# Fitting a minibinder to a polyprenyl synthetase

This site on a polyprenyl synthetase family protein from Pseudomonadota posed a mixed chemical problem. Aromatic and aliphatic side chains lay beside charged loops and exposed backbone, so a binder had to cover greasy patches without stranding polar groups.

Target sequence: MSADRNGPGDSPGRSRHQPDAIVARVNSVLEQHLKCHECKATRLHQALQYAVFNGGKRLRPLLVHAAGRALDISPELLDAPASAVELIHCYSLVHDDLPAMDDDDLRRGRPTLHLAYDEATAILTGDALQALAFQILGEHPALDRAEAARGRMIAILSRACGVDGMAGGQALDLSYEGKQPGIAELEAMYCQKTGALIRAAVTMPCALRPELEQTDGRTLARFGDCIGLAFQIRDDVLDVEGKTEVIGKPQGADQARNKPTWPALRSVEAANQRIDELVDEARSCLDRLGHNTDSLAWLATRMVNREF

Starting 65-residue minibinder: MSLEEQVEAVKAYAREVLRESEEKGDAKAASRMRQMLHALSEEDDQTLRTMVLPAIWYMERVRRR

Structure prediction before any mutation:
């Protein structure tokens, strides 16, 4: 457990509860944005809260704040991008669970929104959450003194969730149902579907330090790409190992045939080797940043179960 | 009614639906109730407040099948 601290030279004396404080901040800011004192569409308003307060660990907001720490940006300036990226993430979960998409009844033991409410409400919830994310970036008072940063953050996030990012990645994922893409195609899809939003999370703070976009900004982008891909490959490995351990065999037939995963295309051993390669590159990124990278290292460790 | 009392009532209802599903041999419904009971035990208060009514609405649908 002492290895979990991972930064004996970290001078601020921040407790191991620092992530808890950031998560509490993120949840408080999200709660404020989701208040509606005069809303007539009360059922939709309830559904928005259901979608956002879903037990999520706020990984993407934590990445926003960790990148901001590496750039010496105060938390107040990060509230808008942290909230916005999380709202995009939440909308994607609601839409992905729909019958036309993944057709799921439960998510982490909770009824999916379309079963708790209905399909129309689920569609409208995703629509409203996406609009709210960009409304926050455009209107948040903390960014009033940083108008250029608003425009940049909106550009980063909209590209990350659009046809060349998350939505395009989901379309590719659906197109591979019942097929076997090559490993390079699978990784490209992972980078869009999952990785694009993670990359946006670590790069949106750079809009507040435009002089660093071509240096630290590029390094953060590469770090996000590496960790995002490794995170998804690790999820695939854990899924294979969890199902094998619990049931003994069901992962072989249905999941390999319906949806290709990284270990299914090669092996668990090769998947772990690929994760190690991505982790080595991510460590190099943290070395190049060289400043206040303790939070990024901590998050990366938890995301991919490797030391940073 | 306190949140804790509401959550316990929802869990009691989920256990009832679980028993019914097992008696009918509905393995999917039983698995889903077990997953929901786990989530109701593990989630924080903010998440639980959003779950109380939706969990009941979902379980009503399961029982009507």
């Amino acid at each position: 457990m002492s290895a979990d601290r991972n930064g004996p030279g970290d001078s601020p004396g921040r407790s191991r509860h620092q992530p808890d404080a950031i998560v509490a901040r993120v949840n408080s800011v999200l709660e404020q944005h989701l208040k509606c004192h005069e809303c007539k569409a009360t059922r939709l308003h309830q559904a928005l809260q259901y979608a956002v307060f879903n037990g999520g660990k706020r990984l993407r907001p934590l990445l926003v704040h960790a990148a901001g720490r590496a750039l010496d940006i105060s938390p107040e300036l990060l509230d808008a991008p942290a909230s916005a990226v999380e709202l995009i993430h939440c909308y994607s979960l609601v839409h992905d669970d729909l019958p036309a998409m993944d057709d799921d009844d439960l998510r982490r033991g909770r009824p999916t929104l379309h079963l708790a409410y209905d399909e129309a409400t689920a569609i409208l919830t995703g629509d409203a959450l996406q609009a709210l994310a960009f409304q926050i970036l455009g209107e948040h008072p903390a960014l009033d003194r940083a108008e250029a940063a608003r425009g940049r953050m909106i550009a980063i996030l909209s590209r990350a969730c659009g046809v060349d990012g998350m939505a395009g990645g989901q379309a590719l994922d659906l197109s591979y149902e019942g097929k076997q893409p090559g490993i390079a195609e699978l990784e490209a899809m992972y980078c869009q579907k999952t990785g694009a939003l993670i990359r946006a999370a670590v790069t949106m703070p750079c809009a507040l330090r435009p002089e660093l976009e071509q240096t630290d900004g590029r390094t953060l982008a590469r770090f996000g790409d590496c960790i995002g891909l490794a995170f998804q490959i690790r999820d695939d490995v854990l899924d294979v190992e969890g199902k094998t351990e619990v049931i003994g065999k069901p992962q072989g037939a249905d999941q390999a045939r319906n949806k290709p995963t990284w270990p299914a295309l090669r092996s668990v051993e090769a998947a772990n080797q690929r994760i190690d390669e991505l982790v080595d590159e991510a460590r190099s990124c943290l070395d190049r940043l060289g400043h206040n990278t303790d939070s990024l290292a901590w998050l990366a460790t938890r995301m991919v179960n490797r030391e940073f | 009614m306190s949140l804790e009392e509401q959550v316990e009532a929802v869990k009691a209802y989920a256990r009832e639906v679980l028993r019914e599903s097992e008696e009918k041999g509905d393995a999917k419904a039983a698995s889903r109730m077990r997953q929901m009971l786990h989530a109701l035990s593990e989630e924080d208060d903010q998440t639980l407040r959003t779950m109380v009514l939706p969990a009941i609405w979902y379980m009503e649908r399961v029982r009507r099948r």

All structures and binding effects here were computed, not measured in a laboratory. Each mutant was made from the parent, meaning the best design so far. Substituted residues belong to the binder, which met the target through helices 2 and 3 and the loop between them.

1. E43N/W57F/Y58I changed Glu43 in the loop, salt-bridged to target Arg108, and two helix 3 aromatics: Trp57 against target Tyr117, and Tyr58 against target Leu106, Pro111 and Leu115. Relative to the parent, the predicted interaction was neither stronger nor weaker, so the parent stayed. In a shifted pose, Asn43 hydrogen-bonded to target Arg110, Phe57 had no steady partner, and Ile58 covered the old patch plus target Asp105. Gains and losses may have cancelled.

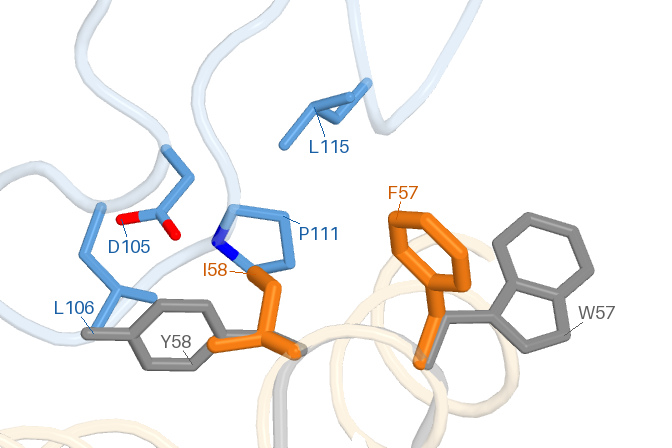
Y58I/W57F, with old side chains gray and new ones orange, beside target Asp105, Leu106, Pro111 and Leu115 in blue. In every panel, a dashed line is a polar contact in that particular model; the text goes by what most predictions agree on, which may be fewer bonds.

2. M36L/P54D replaced Met36 in helix 2, resting on target Pro111, and Pro54 in helix 3, nestled against target Tyr50, Ala116 and Tyr117. The target was predicted to find this mutant a far looser partner. No reliable pose emerged, but burying a carboxylate among aromatic rings was plausibly costly.

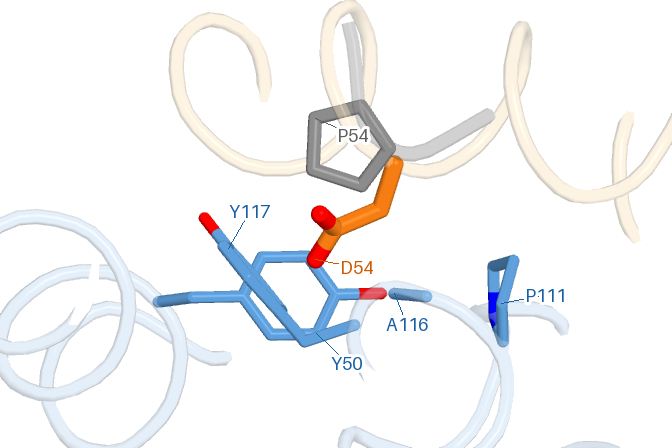
P54D beside target Tyr50, Pro111, Ala116 and Tyr117.

3. A39M/P54L/W57I altered Ala39 in helix 2, against target Gly109, along with Pro54 and Trp57, which shared target Tyr117. In predicted binding, this was a large step backward. The binder could not be placed confidently; perhaps methionine and leucine overfilled spaces suited to compact residues.

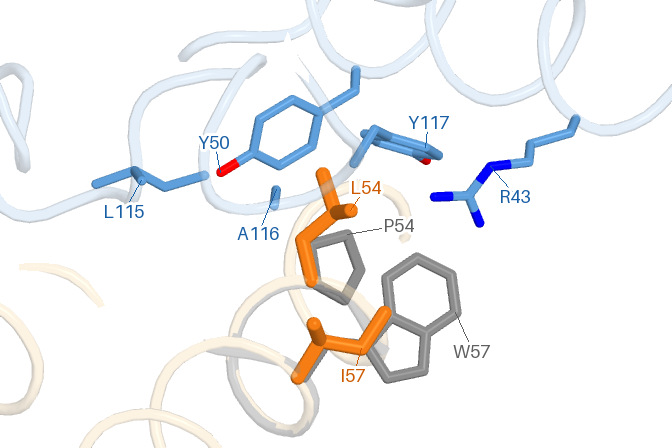
P54L/W57I near target Tyr50, Leu115, Ala116 and Tyr117.

4. Y58G/R61V changed two residues touching target Leu115, with Arg61 also hydrogen-bonding to the backbone there and at target Tyr117. According to the model, binding decreased sharply. The pose was uncertain, though glycine offers no side chain for packing and valine cannot replace arginine's hydrogen bonds.

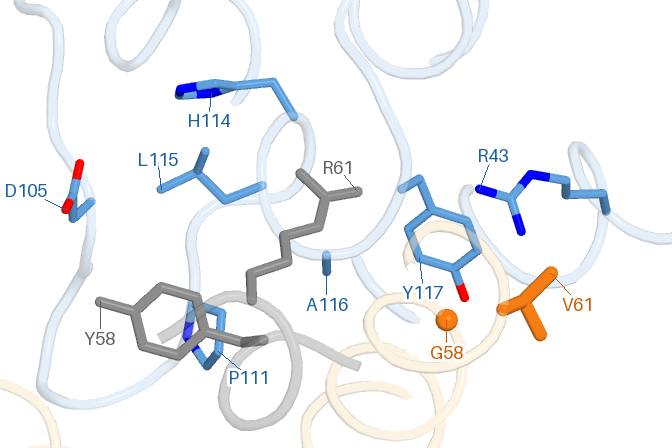
Y58G/R61V near target Pro111, Leu115 and Tyr117.

5. E43D/T47V/Y58E changed salt-bridging Glu43, packing Tyr58, and loop residue Thr47, which touched target Phe53, Asn54 and Arg110 and hydrogen-bonded to the target's Gly55 backbone. Applied to the parent, it strongly disfavored predicted binding. With no dependable pose, the lost threonine hydroxyl and a charge on a greasy patch were both suspects.

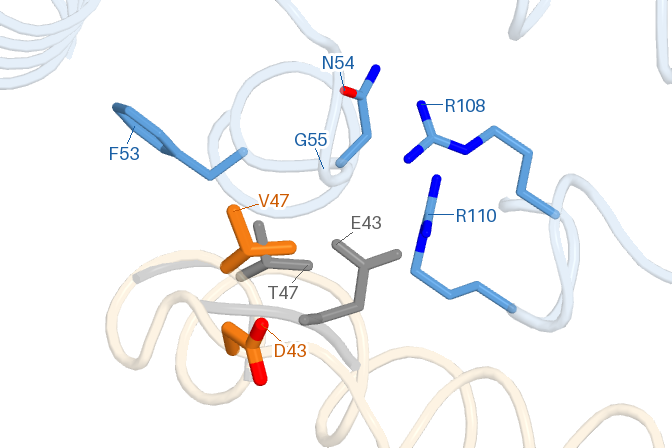
T47V/E43D near target Phe53, Gly55, Arg108 and Arg110.

6. Q35F/Q46E/T50H replaced Gln35 in helix 2, on target Leu106; Gln46 in the loop, on target Phe53; and Thr50 in helix 3, which touched target Gln49 and Tyr50 and hydrogen-bonded to the Phe53 backbone. Afterward, the binder was expected to hold on far more loosely. No pose was convincing, and the two new rings may have been hard to accommodate.

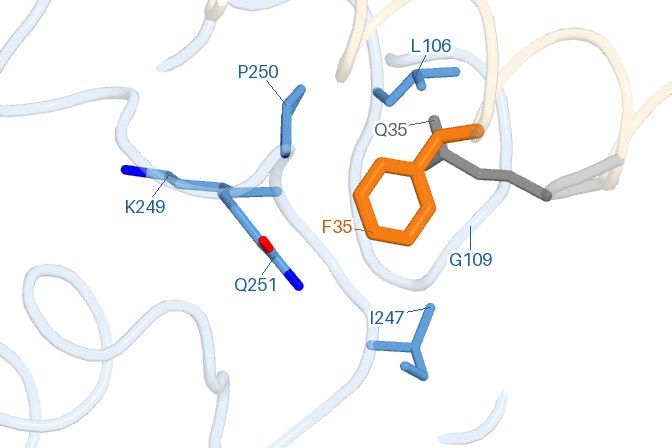
Q35F near target Leu106, Gly109 and Pro250.

7. Q46K/T47V/Y58L altered the two loop residues on target Phe53, plus Tyr58 on the target's Leu106 patch. Relative to the parent, the modelled interaction was weaker. Its geometry was unresolved, but valine again lacked the hydroxyl that probably helped secure the loop.

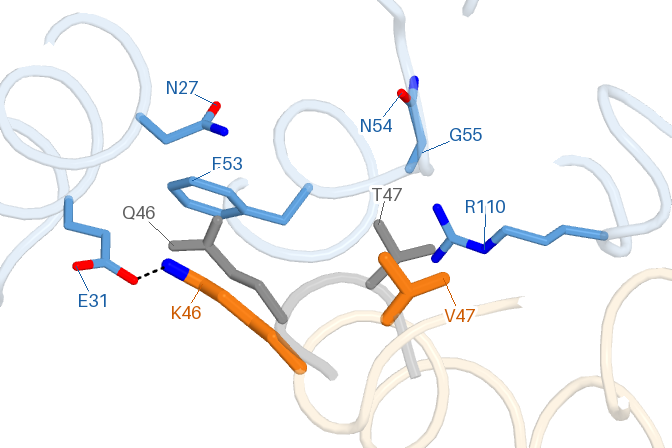
T47V/Q46K near target Glu31, Phe53, Asn54 and Gly55.

8. A39I/A55V/Y58L changed Ala39, on target Gly109, and Ala55 and Tyr58 in helix 3, which respectively grazed and covered target Pro111. The model made this a much looser partner for the target. No trustworthy arrangement appeared; branched side chains replacing alanines may have prevented close approach.

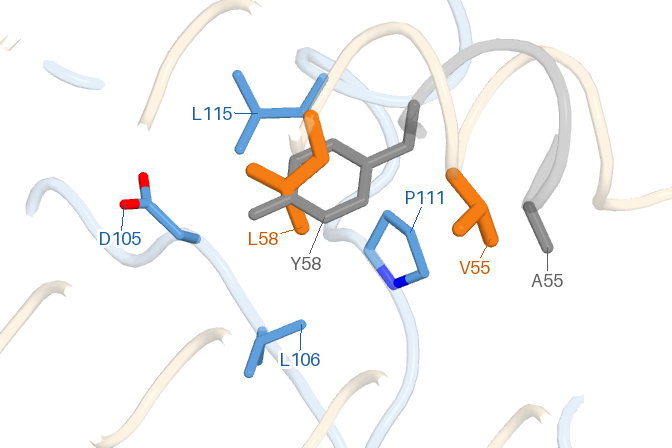
Y58L/A55V near target Asp105, Leu106, Pro111 and Leu115.

9. E43R/Q46K/Y58R put positive charges where the binder had met target Arg108, Phe53 and the Leu106 patch. For computed binding, it was a major setback. The new contacts could not be established, although repulsion from target Arg108 and Arg110 was a plausible cause.

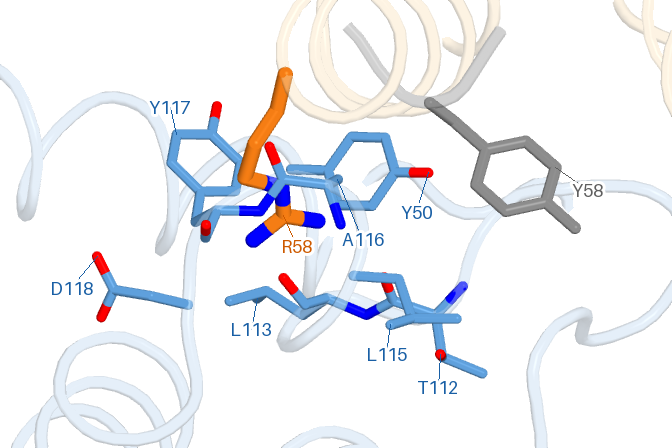
Y58R near target Tyr50, Leu115, Ala116 and Tyr117.

10. E23A/R32N replaced Glu23 in helix 1, which had no steady target contact, and Arg32 in helix 2, which salt-bridged to target Asp105 and touched Leu106. According to the model, binding increased, and this mutant became the parent. Asn32 hydrogen-bonded to Asp105 and still touched Leu106, while binder Lys28 took over the salt bridge. Giving the aspartate two partners may have helped, though neither substitution was tested alone.

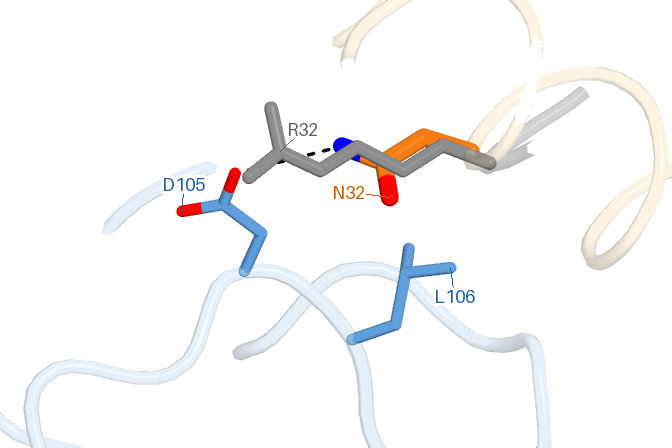
R32N beside target Asp105 and Leu106.

11. Q46E/T47S/W57E changed the residues lying against target Phe53, Gly55 and Tyr117, respectively. Applied to the new parent, it disfavored predicted binding. Ser47 kept the Gly55 hydrogen bond, but Glu46 sat near the like charge of target Glu31, and Glu57 only brushed target Ala116. Binder Lys28 and Asn32 also lost their bonds to target Asp105, so several penalties probably combined.

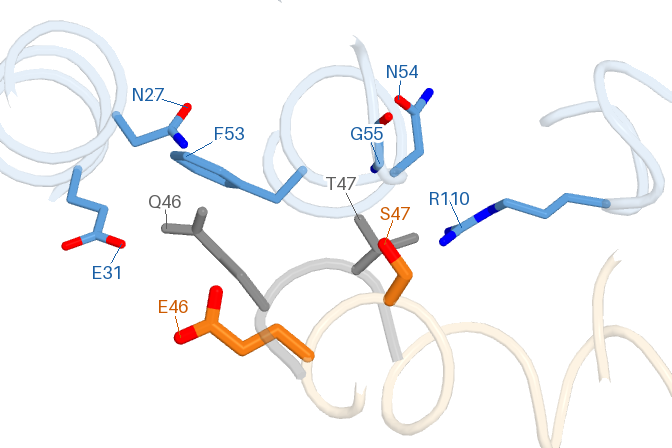
T47S/Q46E near target Glu31, Phe53, Gly55 and Arg110.

12. Q46E/M51F replaced Gln46, on target Phe53, and Met51 in helix 3, on target Arg110. The modelled binder held on about as tightly as the parent, which was retained. The pose shifted, leaving Glu46 without a steady partner and Phe51 against target Tyr50 and Arg110. Target Asp105 lost its bonds to binder Lys28 and Asn32 but gained one to Tyr58, perhaps in partial compensation.

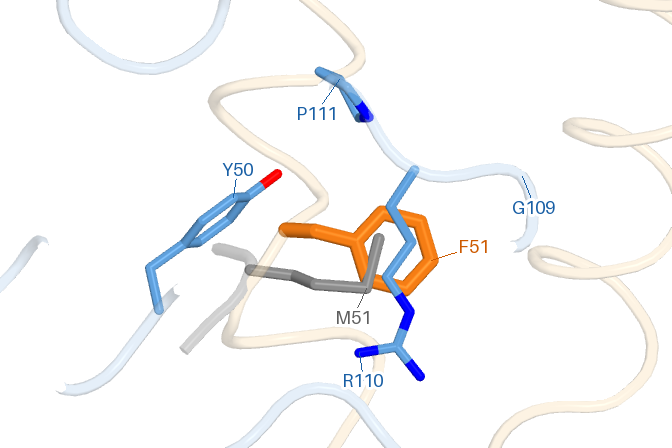
M51F near target Tyr50, Gly109, Arg110 and Pro111.

13. S41D/W57N/M59I changed Trp57, on target Tyr117, and two residues without steady target contacts, Ser41 in helix 2 and Met59 in helix 3. The predicted interaction became stronger, and all three were carried forward. Asn57 packed against target Ala116 and hydrogen-bonded to its backbone, while Asp41 and Ile59 remained uninvolved in steady contacts. The new bond was a likely contributor, though indirect effects were possible.

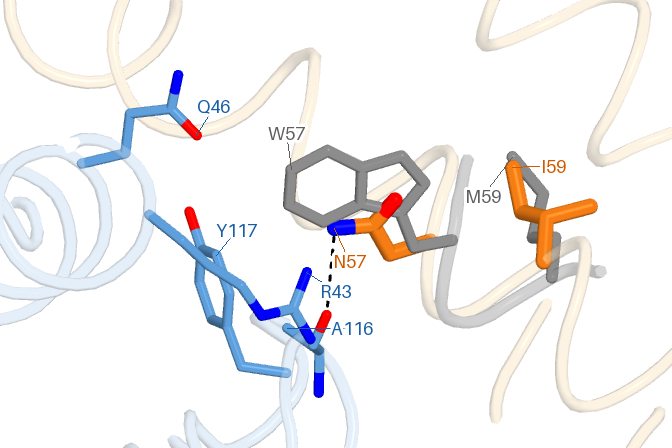
W57N/M59I near target Ala116 and Tyr117.

14. K28N/A55V replaced Lys28 in helix 2, salt-bridged to target Asp105, and Ala55, at the edge of target Pro111. The target was expected to find this a far looser partner. Asn28 hydrogen-bonded to Asp105 and Val55 pressed on Pro111, while binder Thr47 and Asn57 lost some packing. Either the missing charge or wedging by valine could have been responsible.

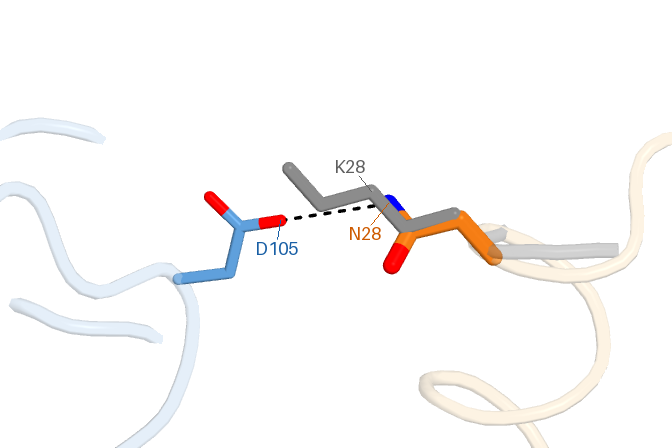
K28N beside target Asp105.

15. M51F/N57E altered Met51, now against target Tyr50 and Arg110, and Asn57, bonded to target Ala116. In predicted binding, it was a step backward. Phe51 met target Arg110 and Pro111, Glu57 scarcely reached Ala116, and binder Lys28 and Asn32 lost their bonds to target Asp105. Because M51F had appeared in a neutral mutant, suspicion fell on glutamate, which cannot donate asparagine's hydrogen bond.

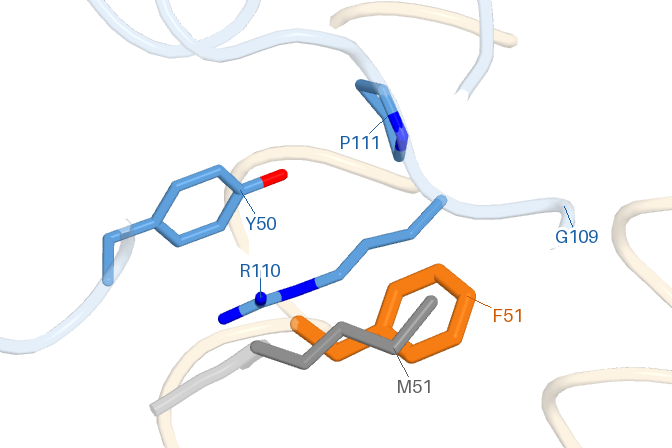
M51F beside target Tyr50, Arg110 and Pro111.

16. Q46D/T47D/T50Y changed Gln46, on target Phe53; Thr47, on target Gly55 and Arg110; and Thr50, on target Gln49 and the Phe53 backbone. According to the model, binding increased, making this the parent. Asp46 had no steady partner, but Asp47 hydrogen-bonded to the backbone of target Asn54 and Gly55. Binder Tyr50 lay against target Gln49 and Phe53, and binder Arg49 gained a salt bridge to target Glu31. Backbone amides suit a carboxylate, which may explain part of the joint gain.

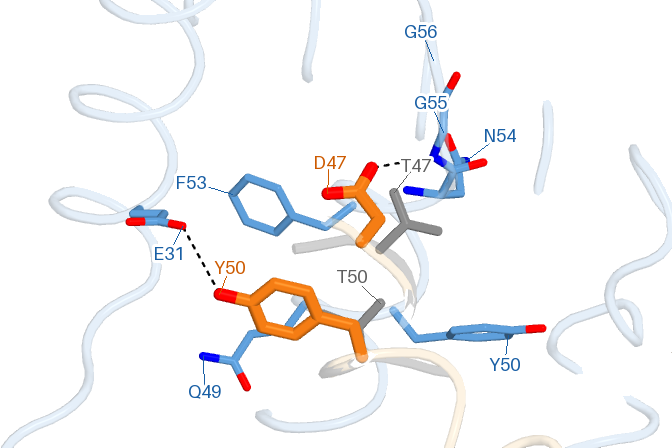
T47D/T50Y near target Gln49, Phe53, Asn54 and Gly55.

The best design was mutant 16, combining E23A/R32N, S41D/W57N/M59I and Q46D/T47D/T50Y. It was predicted to bind far better than the start, with a confidently modelled interface.

Final sequence: MSLEEQVEAVKAYAREVLRESEAKGDAKAASNMRQMLHALDEEDDDDLRYMVLPAINYIERVRRR

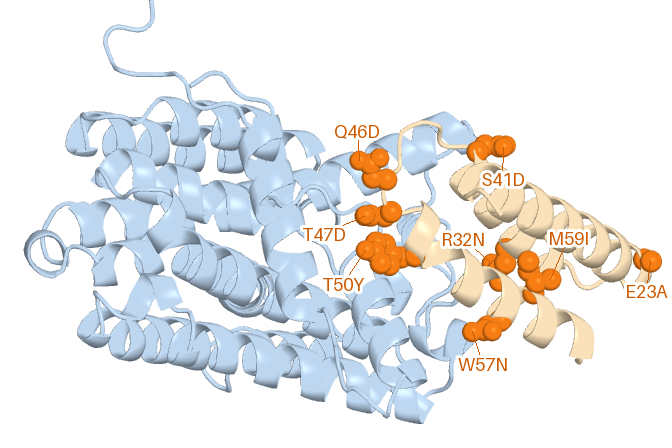
The final complex, with the target pale blue, the binder pale orange and substituted side chains as orange spheres.

For this target, the predictions favored polar anchors around compact packing. On the binder, that meant positive Lys28 and the Asn32 amide at target Asp105, a hydrogen-bonding Asp47 at the target's Gly55 loop, and a donor, Asn57, at the target's Ala116 backbone. Binder Asp45 and Arg49 complemented the charges of target Arg110 and Glu31. Packing came from the binder's small Ala39 and Pro54, flexible Met36 and Met51, and aromatic Tyr50 and Tyr58, although isoleucine at 58 was tolerated in one combination.

The predictions disfavored mutants with added bulk at binder positions 39, 54 or 55, charge at 54 or 58, valine at 47 or glutamate at 57. Since substitutions always came in groups, each of these preferences remains an inference.